# Fitting a nanobody to the loops of a deaminase

A site built mostly from loops poses an awkward chemical problem, because its hydroxyls, amides and exposed backbone are already well served by water. A binder has to repay each polar group it buries while finding what nonpolar surface there is. The target here, a deaminase from an unclassified member of the Armatimonadota, offers such a site: loops that mix polar, charged and hydrophobic residues, with a helix at one edge.

Target sequence: MEFISPSASIPLSGAVKCGDLVFASGQVGFKPGTQEVVDGGVAAQTRAALENMKAVLEQSGASVDKVIKTTVFLTNVVEDFPVMNEVYAEFFGNHRPARSTVGVASLARADLVVEIECIAQV

Starting nanobody (VHH), 118 residues: EVQLVESGGGLVQPGGSLTLSCAASGFTFSNYGMAWYRQAPGKKRELVAGVSTVGTTWYMDSVKGRFTISRDNAKNSVYLQMNSLRAEDTAVYYCAAIKVGSYGQTYWGQGTLVTVSS

Backbone model:
């Protein structure tokens, strides 16, 4: 079992690799390499979260086309599902992982509206 | 001990170029996002450019096409190539290290002054 990008300050890793599977932690709409939320609401945050997820997958030896399951967390799921889904569809193209999309009361910061985690195969 | 040491600042004429460097030690560099911030006198510190652990970049609108951020994981270093410099780019530039996927503390360098003046 391999811990990818483990955090010293919060008890989590960017991902955990176990055999051929990569369990990627949820990613949010931060600008690349920072903890600053992108401008542009759920569309921009979805795009940034997916790009951040892609970076963690590549660091783990996986790739977007090897994603087998995603879970999408939205703070306003009924309103934001169509916009999130459009960005998600563009990102994955013809790839169709298993997916859950759920509404949650909040994410770790008040200005975050989407978080996406995934499981991928190496 | 985490250290981030910036260099390469100085006085330059408008339209000129500078390369800023930041040497990092005391942490696993490849696990951190890296960014350049700047702060002009009387202004708030602002994000200029960021680069993820795998090389994905972000730039503020006013520097797109003029500035290039890059990282060299083998040398534990991040760079900011600044071209076509303008007076409004005058600021102290700070290197920052941010853990990927973390809400943890950002580490900061001491800063390097860039002055763009004719």
């Amino acid at each position: 079992m391999e811990f990818i990008s483990p955090s010293a300050s919060i008890p989590l890793s960017g991902a955990v690799k176990c055999g051929d599977l990569v369990f990627a932690s949820g990613q949010v709409g931060f600008k690349p390499g920072t903890q600053e939320v992108v401008d542009g609401g759920v569309a921009a945050q979805t795009r940034a979260a997916l790009e951040n997820m892609k970076a963690v997958l590549e660091q783990s030896g996986a790739s977007v086309d090897k994603v087998i399951k995603t879970t999408v967390f939205l703070t306003n799921v009924v309103e934001d599902f169509p916009v999130m889904n459009e960005v998600y569809a563009e990102f994955f193209g013809n790839h169709r992982p298993a997916r859950s999309t759920v509404g949650v009361a909040s994410l770790a910061r008040a200005d975050l509206v989407v978080e996406i985690e995934c499981i991928a195969q190496v | 001990e985490v250290q981030l040491v910036e260099s390469g600042g100085g006085l330059v004429q408008p339209g000129g170029s500078l390369t800023l460097s930041c040497a990092a030690s005391g942490f696993t560099f490849s696990n951190y996002g890296m960014a350049w911030y700047r702060q002009a006198p009387g202004k708030k510190r602002e994000l200029v450019a960021g680069v993820s652990t795998v090389g994905t970049t972000w730039y503020m609108d006013s520097v797109k096409g003029r500035f290039t951020i890059s990282r060299d994981n083998a040398k534990n270093s991040v760079y900011l190539q600044m071209n076509s410099l303008r007076a409004e780019d005058t600021a102290v530039y700070y290197c920052a290290a941010i853990k990927v996927g973390s809400y943890g503390q950002t580490y900061w360098g001491q800063g390097t002054l860039v002055t763009v003046s004719s």

All structures and binding effects described here are computed predictions, not laboratory measurements. Numbering is sequential along each chain and follows no antibody scheme. Each round makes substitutions in the current lead, the best nanobody so far, and is judged against it.

## Round 1: T53D

Thr53, in the binder's CDR2, only grazes Gln59 on the target helix. With aspartate there, predicted binding is reduced, and the starting design remains the lead. The variant has no reliable pose, so contacts cannot explain the loss, though a charge may be costly to desolvate here.

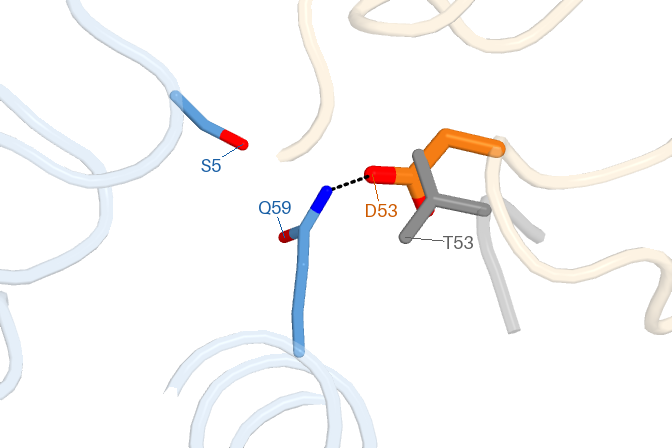
T53D near target Ser5 and Gln59, with the old side chain in gray, the new one in orange and target residues in blue. Throughout, dashed lines are the polar contacts of just the one model drawn; a bond that most other predictions lack is treated as absent in the text.

## Round 2: K99A

Lys99 in CDR3 hydrogen-bonds to the backbone of target Pro6 and rests against target Ser7. Alanine comes out ahead in the prediction and is carried forward. Its backbone bonds to target Gln35, while binder Gly104 loses its bond to that residue and binder Tyr103 leaves target Phe30. The long, positive lysine probably costs more in this spot than its hydrogen bond repays.

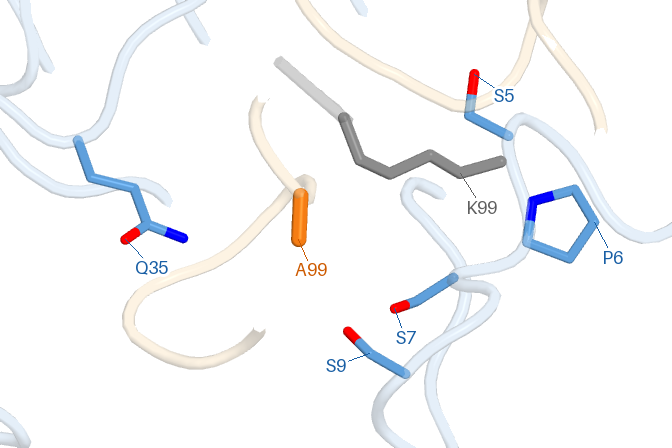
K99A with target Ser5, Pro6, Ser7, Ser9 and Gln35.

## Round 3: G101F

Gly101 in CDR3 makes a backbone hydrogen bond to target Gln35. Phenylalanine leaves predicted binding about the same, so glycine stays. The backbone bond survives, the ring lies against target Ser5, Ser7, Leu12, Ser13 and Gly14, and binder Gly104 regains its bond to Gln35. Much of the newly covered surface is polar, which may be why it earns nothing.

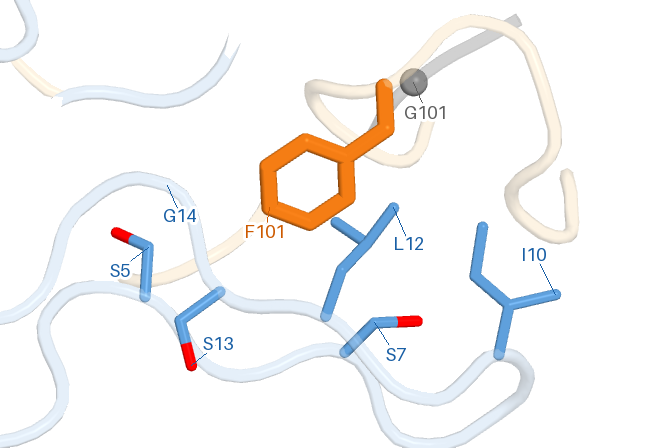
G101F among target Ser5, Ser7, Ile10, Leu12, Ser13 and Gly14.

## Round 4: I98T

Ile98 in CDR3 sits against target Thr34 and Gln35. Predicted binding is improved with threonine, and this variant becomes the current lead. Thr98 keeps only the Gln35 contact. The backbone bond to Gln35 passes from binder Ala99 to Gly104, and binder Tyr103 loses touch with target Ile10. A smaller, more polar side chain plausibly suits these polar neighbours while preserving the β-branched shape.

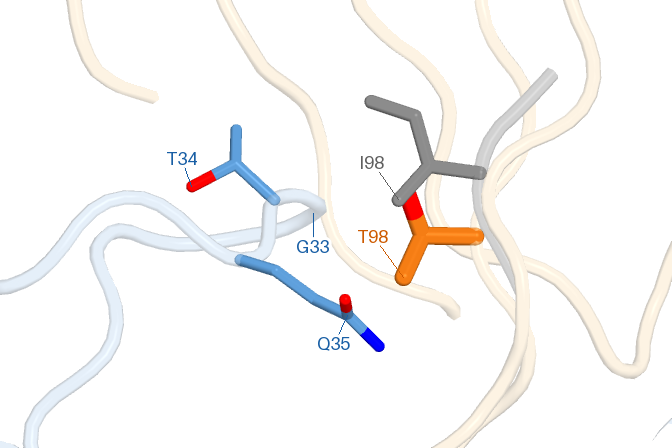
I98T beside target Gly33, Thr34 and Gln35.

## Round 5: Y103K

In the current lead, Tyr103 of CDR3 touches target Ala108 and hydrogen-bonds to target Glu115. Lysine comes out level in the prediction and is not adopted. It still touches Ala108 and bonds to that residue's backbone instead of Glu115. Binder Val100 and Gly101 gain backbone bonds to target Ser7 and Gln35, respectively, and binder Ser102 meets target Phe30. These gains may simply balance what the tyrosine supplies.

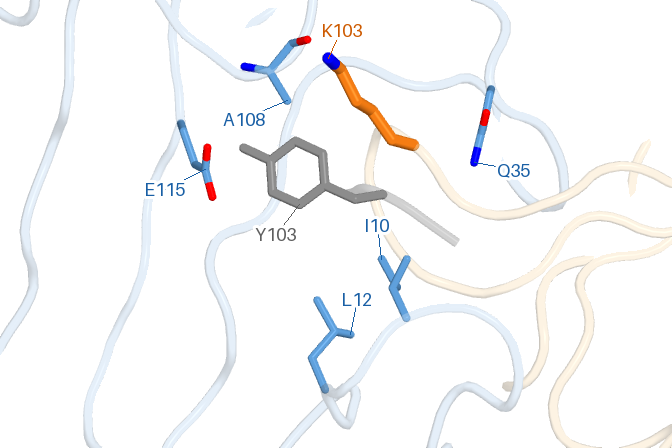
Y103K with target Ile10, Leu12, Gln35, Ala108 and Glu115.

## Round 6: A99V

Binder Ala99 makes only glancing contact with target Ser7. With valine, predicted binding is essentially unchanged, and the lead keeps alanine. Valine fits more closely against Ser7, but extra hydrocarbon beside a serine seems to be worth little.

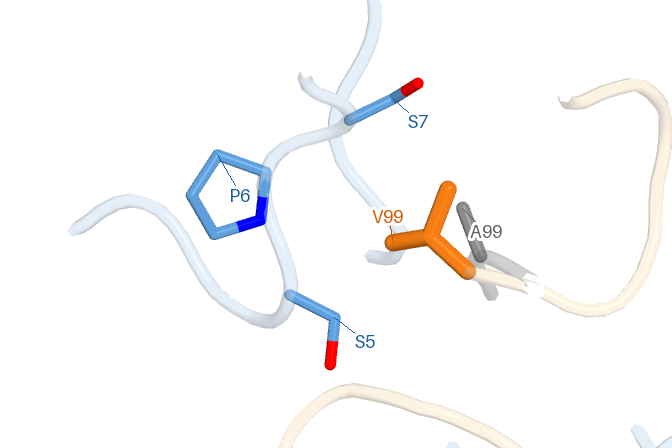
A99V beside target Ser5, Pro6 and Ser7.

## Round 7: S102N

Ser102 in CDR3 lies at the fringe of target Gly26, Val28, Phe30 and Gln35. The prediction hardly distinguishes asparagine from it, so serine remains. Asn102 bonds to the backbone of Gly26 and leans on Val28. Desolvating an amide in this partly hydrophobic setting may cancel the new bond.

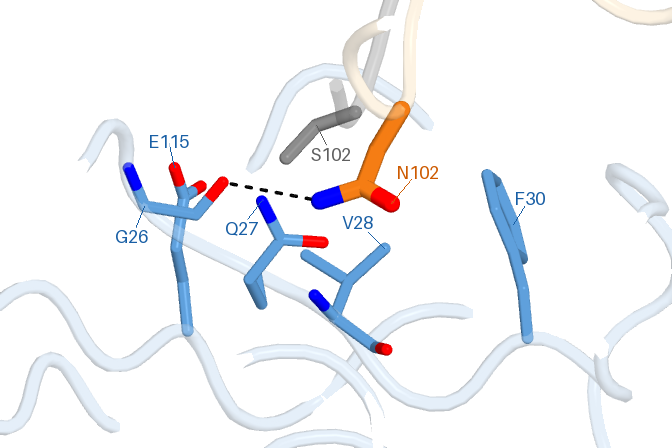
S102N with target Gly26, Gln27, Val28, Phe30 and Glu115.

## Round 8: Y103M

Methionine replaces binder Tyr103, which contacts target Ala108 and bonds to target Glu115. Predicted binding holds steady, and the lead is unaltered. Met103 keeps the Ala108 contact without the hydrogen bond, while binder Gly101 bonds to target Gln35 and binder Ser102 reaches target Phe30. Taken with lysine, this suggests that several side chains long enough to reach Ala108 can serve.

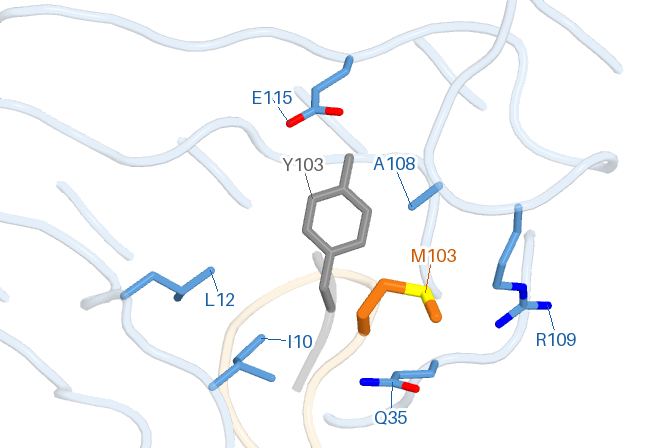
Y103M with target Ile10, Leu12, Gln35, Ala108, Arg109 and Glu115.

## Round 9: S30T

Ser30 in CDR1 just brushes target Gln59. Threonine makes no appreciable difference to predicted binding and is set aside. Its backbone bonds to Gln59, but at the rim of the interface such a bond probably just replaces one to water.

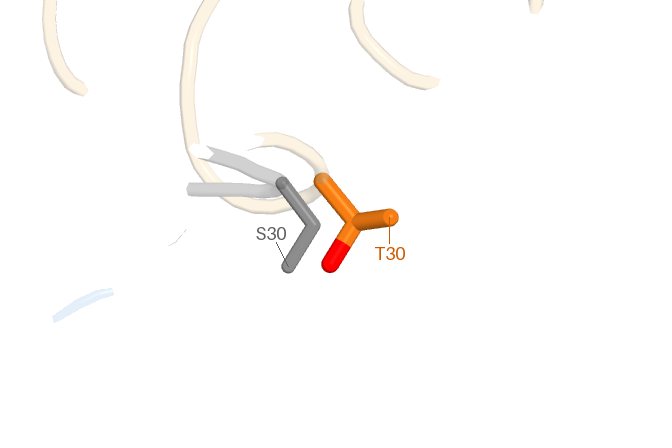
S30T, with no target residue close enough to be drawn.

## Round 10: T57I

Thr57 in CDR2 has only marginal contact with target Pro32. Isoleucine finishes about even in the prediction, so threonine is retained. The new side chain is just as loosely engaged with Pro32, suggesting that this position contributes little.

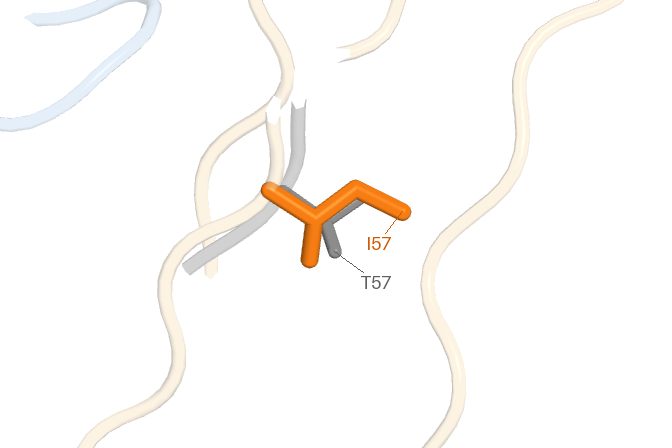
T57I, with no target residue near enough to appear.

## Round 11: W58Y + A99E + S102P

Trp58 in CDR2 lies against target Lys31 and Pro32. In CDR3, Ala99 skims target Ser7, and Ser102 is loosely bordered by target Gly26, Val28, Phe30 and Gln35. Together the substitutions come out ahead in the prediction, and all three enter the current lead.

Tyr58 preserves the tryptophan's contacts and adds a hydrogen bond to Lys31. Glu99 bonds to target Ser7 and Ser9 and to the backbone of target Ala8, while Pro102 settles against Val28 and Phe30. Binder Gly101 also gains a backbone bond to Gln35, and binder Tyr103 recovers target Ile10.

Each change makes chemical sense: a hydroxyl beside an amine, a carboxylate among hydrogen-bond donors, and a rigid nonpolar ring on a hydrophobic patch. Because they arrive together, none can be given the credit alone.

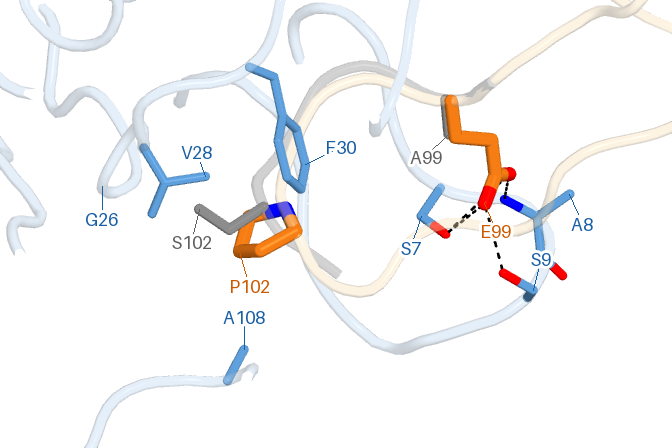
A99E + S102P with target Ser7, Ala8, Ser9, Gly26, Val28, Phe30 and Ala108.

## Round 12: G104V

Gly104 in CDR3 holds target Gln35 through a backbone hydrogen bond. Valine falls behind in the prediction, and glycine stays. Val104 keeps the bond and touches target Ile10, but binder Tyr103 loses Ile10, instead contacting target Leu112 and bonding through its backbone to Gln35. Binder Gly101 loses its own Gln35 bond, and binder Val100 picks up target Ser5. The added side chain appears to push the loop into a less favorable arrangement.

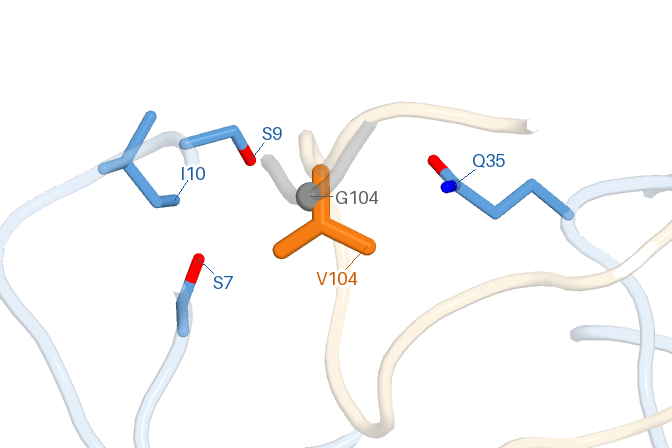
G104V with target Ser7, Ser9, Ile10 and Gln35.

## Round 13: N31D

Asn31 in CDR1 rests on target Ser5. Predicted binding is about the same with aspartate, which is not carried forward. Asp31 adds a hydrogen bond to Ser5, perhaps offset by the cost of partly burying a charge.

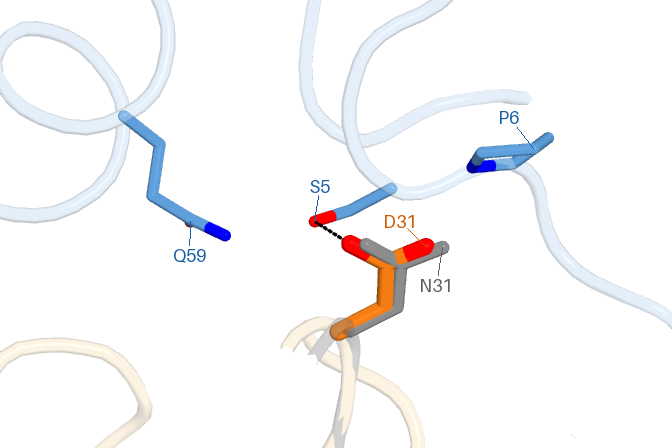
N31D near target Ser5, Pro6 and Gln59.

## Round 14: Y58R

Binder Tyr58 covers target Lys31 and Pro32 and hydrogen-bonds to the lysine. Arginine sharply reduces predicted binding, so the lead keeps tyrosine. No dependable pose emerges from which to read contacts. A reasonable guess is that losing the aromatic ring and placing a positive charge beside Lys31 both hurt.

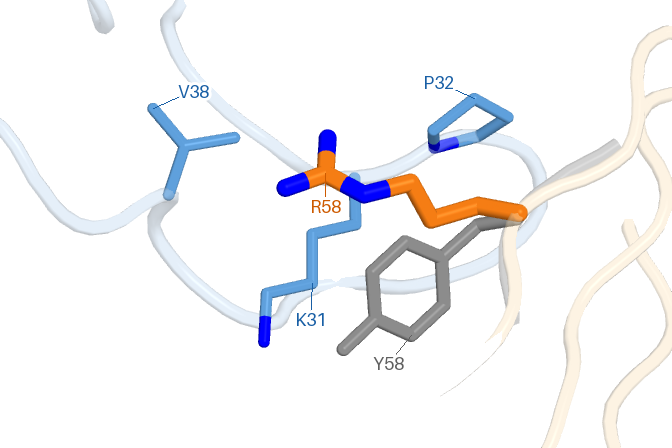
Y58R with target Lys31, Pro32 and Val38.

## Round 15: G104L

Leucine takes the place of binder Gly104, whose backbone bonds to target Gln35. Predicted binding is reduced, and the current lead stands. Leu104 retains the bond and reaches target Ser7 and Ile10, while binder Tyr103 again loses Ile10. As with valine, the side chain seems to compete with its neighbour, and the loop may also need glycine's backbone freedom.

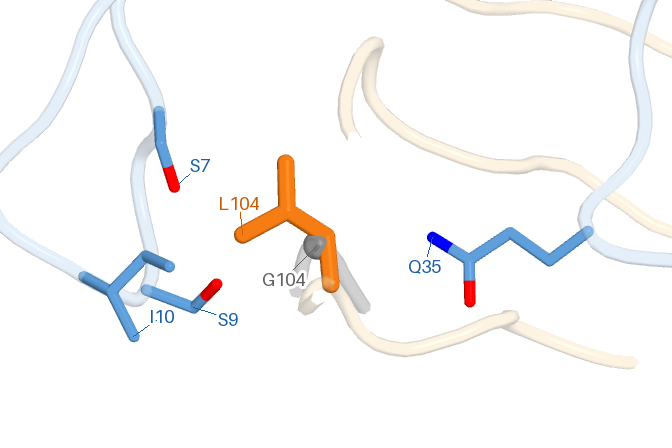
G104L with target Ser7, Ser9, Ile10 and Gln35.

## Round 16: S30R + G50V + P102M

Binder Ser30 lightly touches target Gln59, Gly50 in CDR2 scarcely reaches target Pro32 and Thr34, and binder Pro102 sits on target Val28 and Phe30. The combination comes out far behind in the prediction and is dropped.

Arg30 remains at the fringe of Gln59, Val50 presses against target Gly33 and Thr34, and Met102 keeps the proline's partners. Meanwhile, binder Leu47 loses target Lys31, and binder Tyr58 loses Pro32. Valine may crowd that target loop, or CDR3 may miss the rigidity of proline, but the effects cannot be separated.

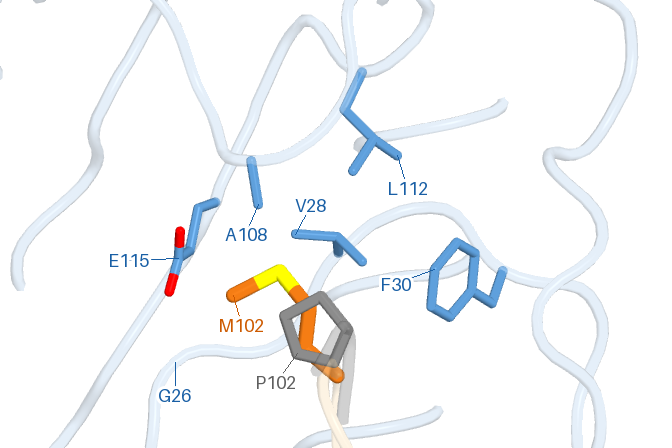
P102M with target Gly26, Val28, Phe30, Ala108, Leu112 and Glu115.

## Round 17: N31M + Y58L + P102V

Binder Asn31 contacts target Ser5, binder Tyr58 engages target Lys31 and Pro32, and binder Pro102 lies on target Val28 and Phe30. Predicted binding is greatly reduced, and none of the substitutions is kept. The variant cannot be placed with confidence, so its contacts are unknown. Losing the aromatic ring at 58 would fit the Y58R result, although either of the other changes could contribute.

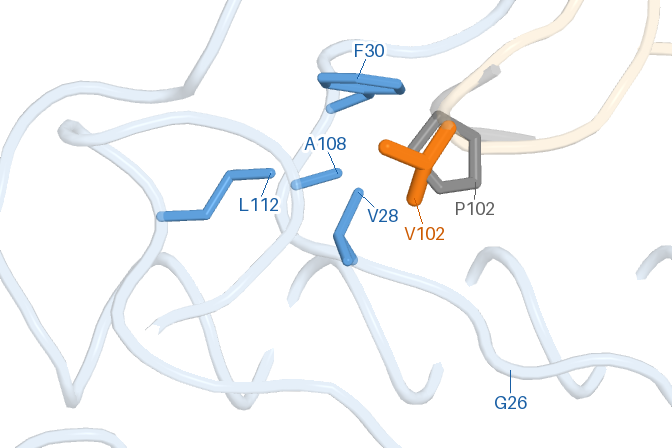
P102V with target Gly26, Val28, Phe30, Ala108 and Leu112.

## The best design of the series

The lead from round 11 ranks highest overall. It differs from the start by W58Y + I98T + K99E + S102P, comes out far ahead of it in predicted binding, and has a confidently modelled interface.

Final sequence: EVQLVESGGGLVQPGGSLTLSCAASGFTFSNYGMAWYRQAPGKKRELVAGVSTVGTTYYMDSVKGRFTISRDNAKNSVYLQMNSLRAEDTAVYYCAATEVGPYGQTYWGQGTLVTVSS

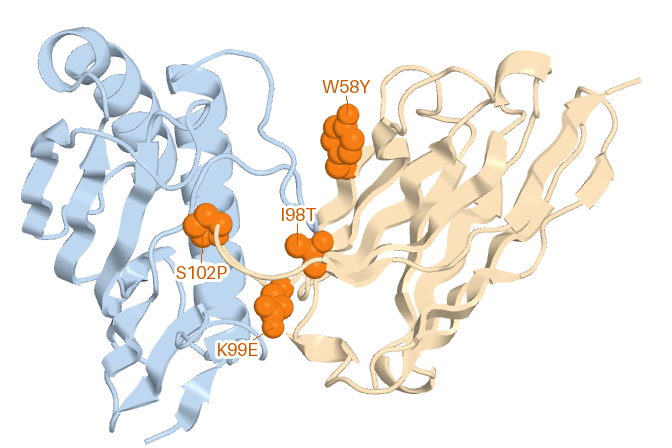
The whole final complex, with the target in pale blue, the binder in pale orange and the side chains that differ from the start as orange spheres.

## What this target wants from a binder

The predictions favor a broad grip on the target loop from Lys31 to Glu36. Framework Tyr37 bonds to Glu36, framework Leu47 lies across Lys31, Thr34 and Glu36, and binder Thr56 meets Pro32. Binder position 58 fares best with an aromatic ring over Lys31 and Pro32. At 98, threonine is preferred to isoleucine beside target Gln35, which the backbones of binder Gly101 and Gly104 also hold.

Elsewhere in CDR3, the favored design places glutamate at 99 against target Ser7 to Ser9, and proline at 102 against target Val28 and Phe30, though these are supported only jointly with Tyr58. Binder position 103 accepts tyrosine, lysine or methionine against target Ala108. On the target helix, binder Thr53 bonds to Gln59, and binder Val54 covers Ala55 and Gln59.

The predictions disfavor aspartate at binder position 53, arginine at 58, lysine at 99 and bulky replacements for Gly104, as well as both combinations that remove Pro102. Extra contacts at binder positions 30, 31 and 101 leave predicted binding about where it is, so matching the local chemistry and leaving CDR3 room appear to matter more than covering more surface.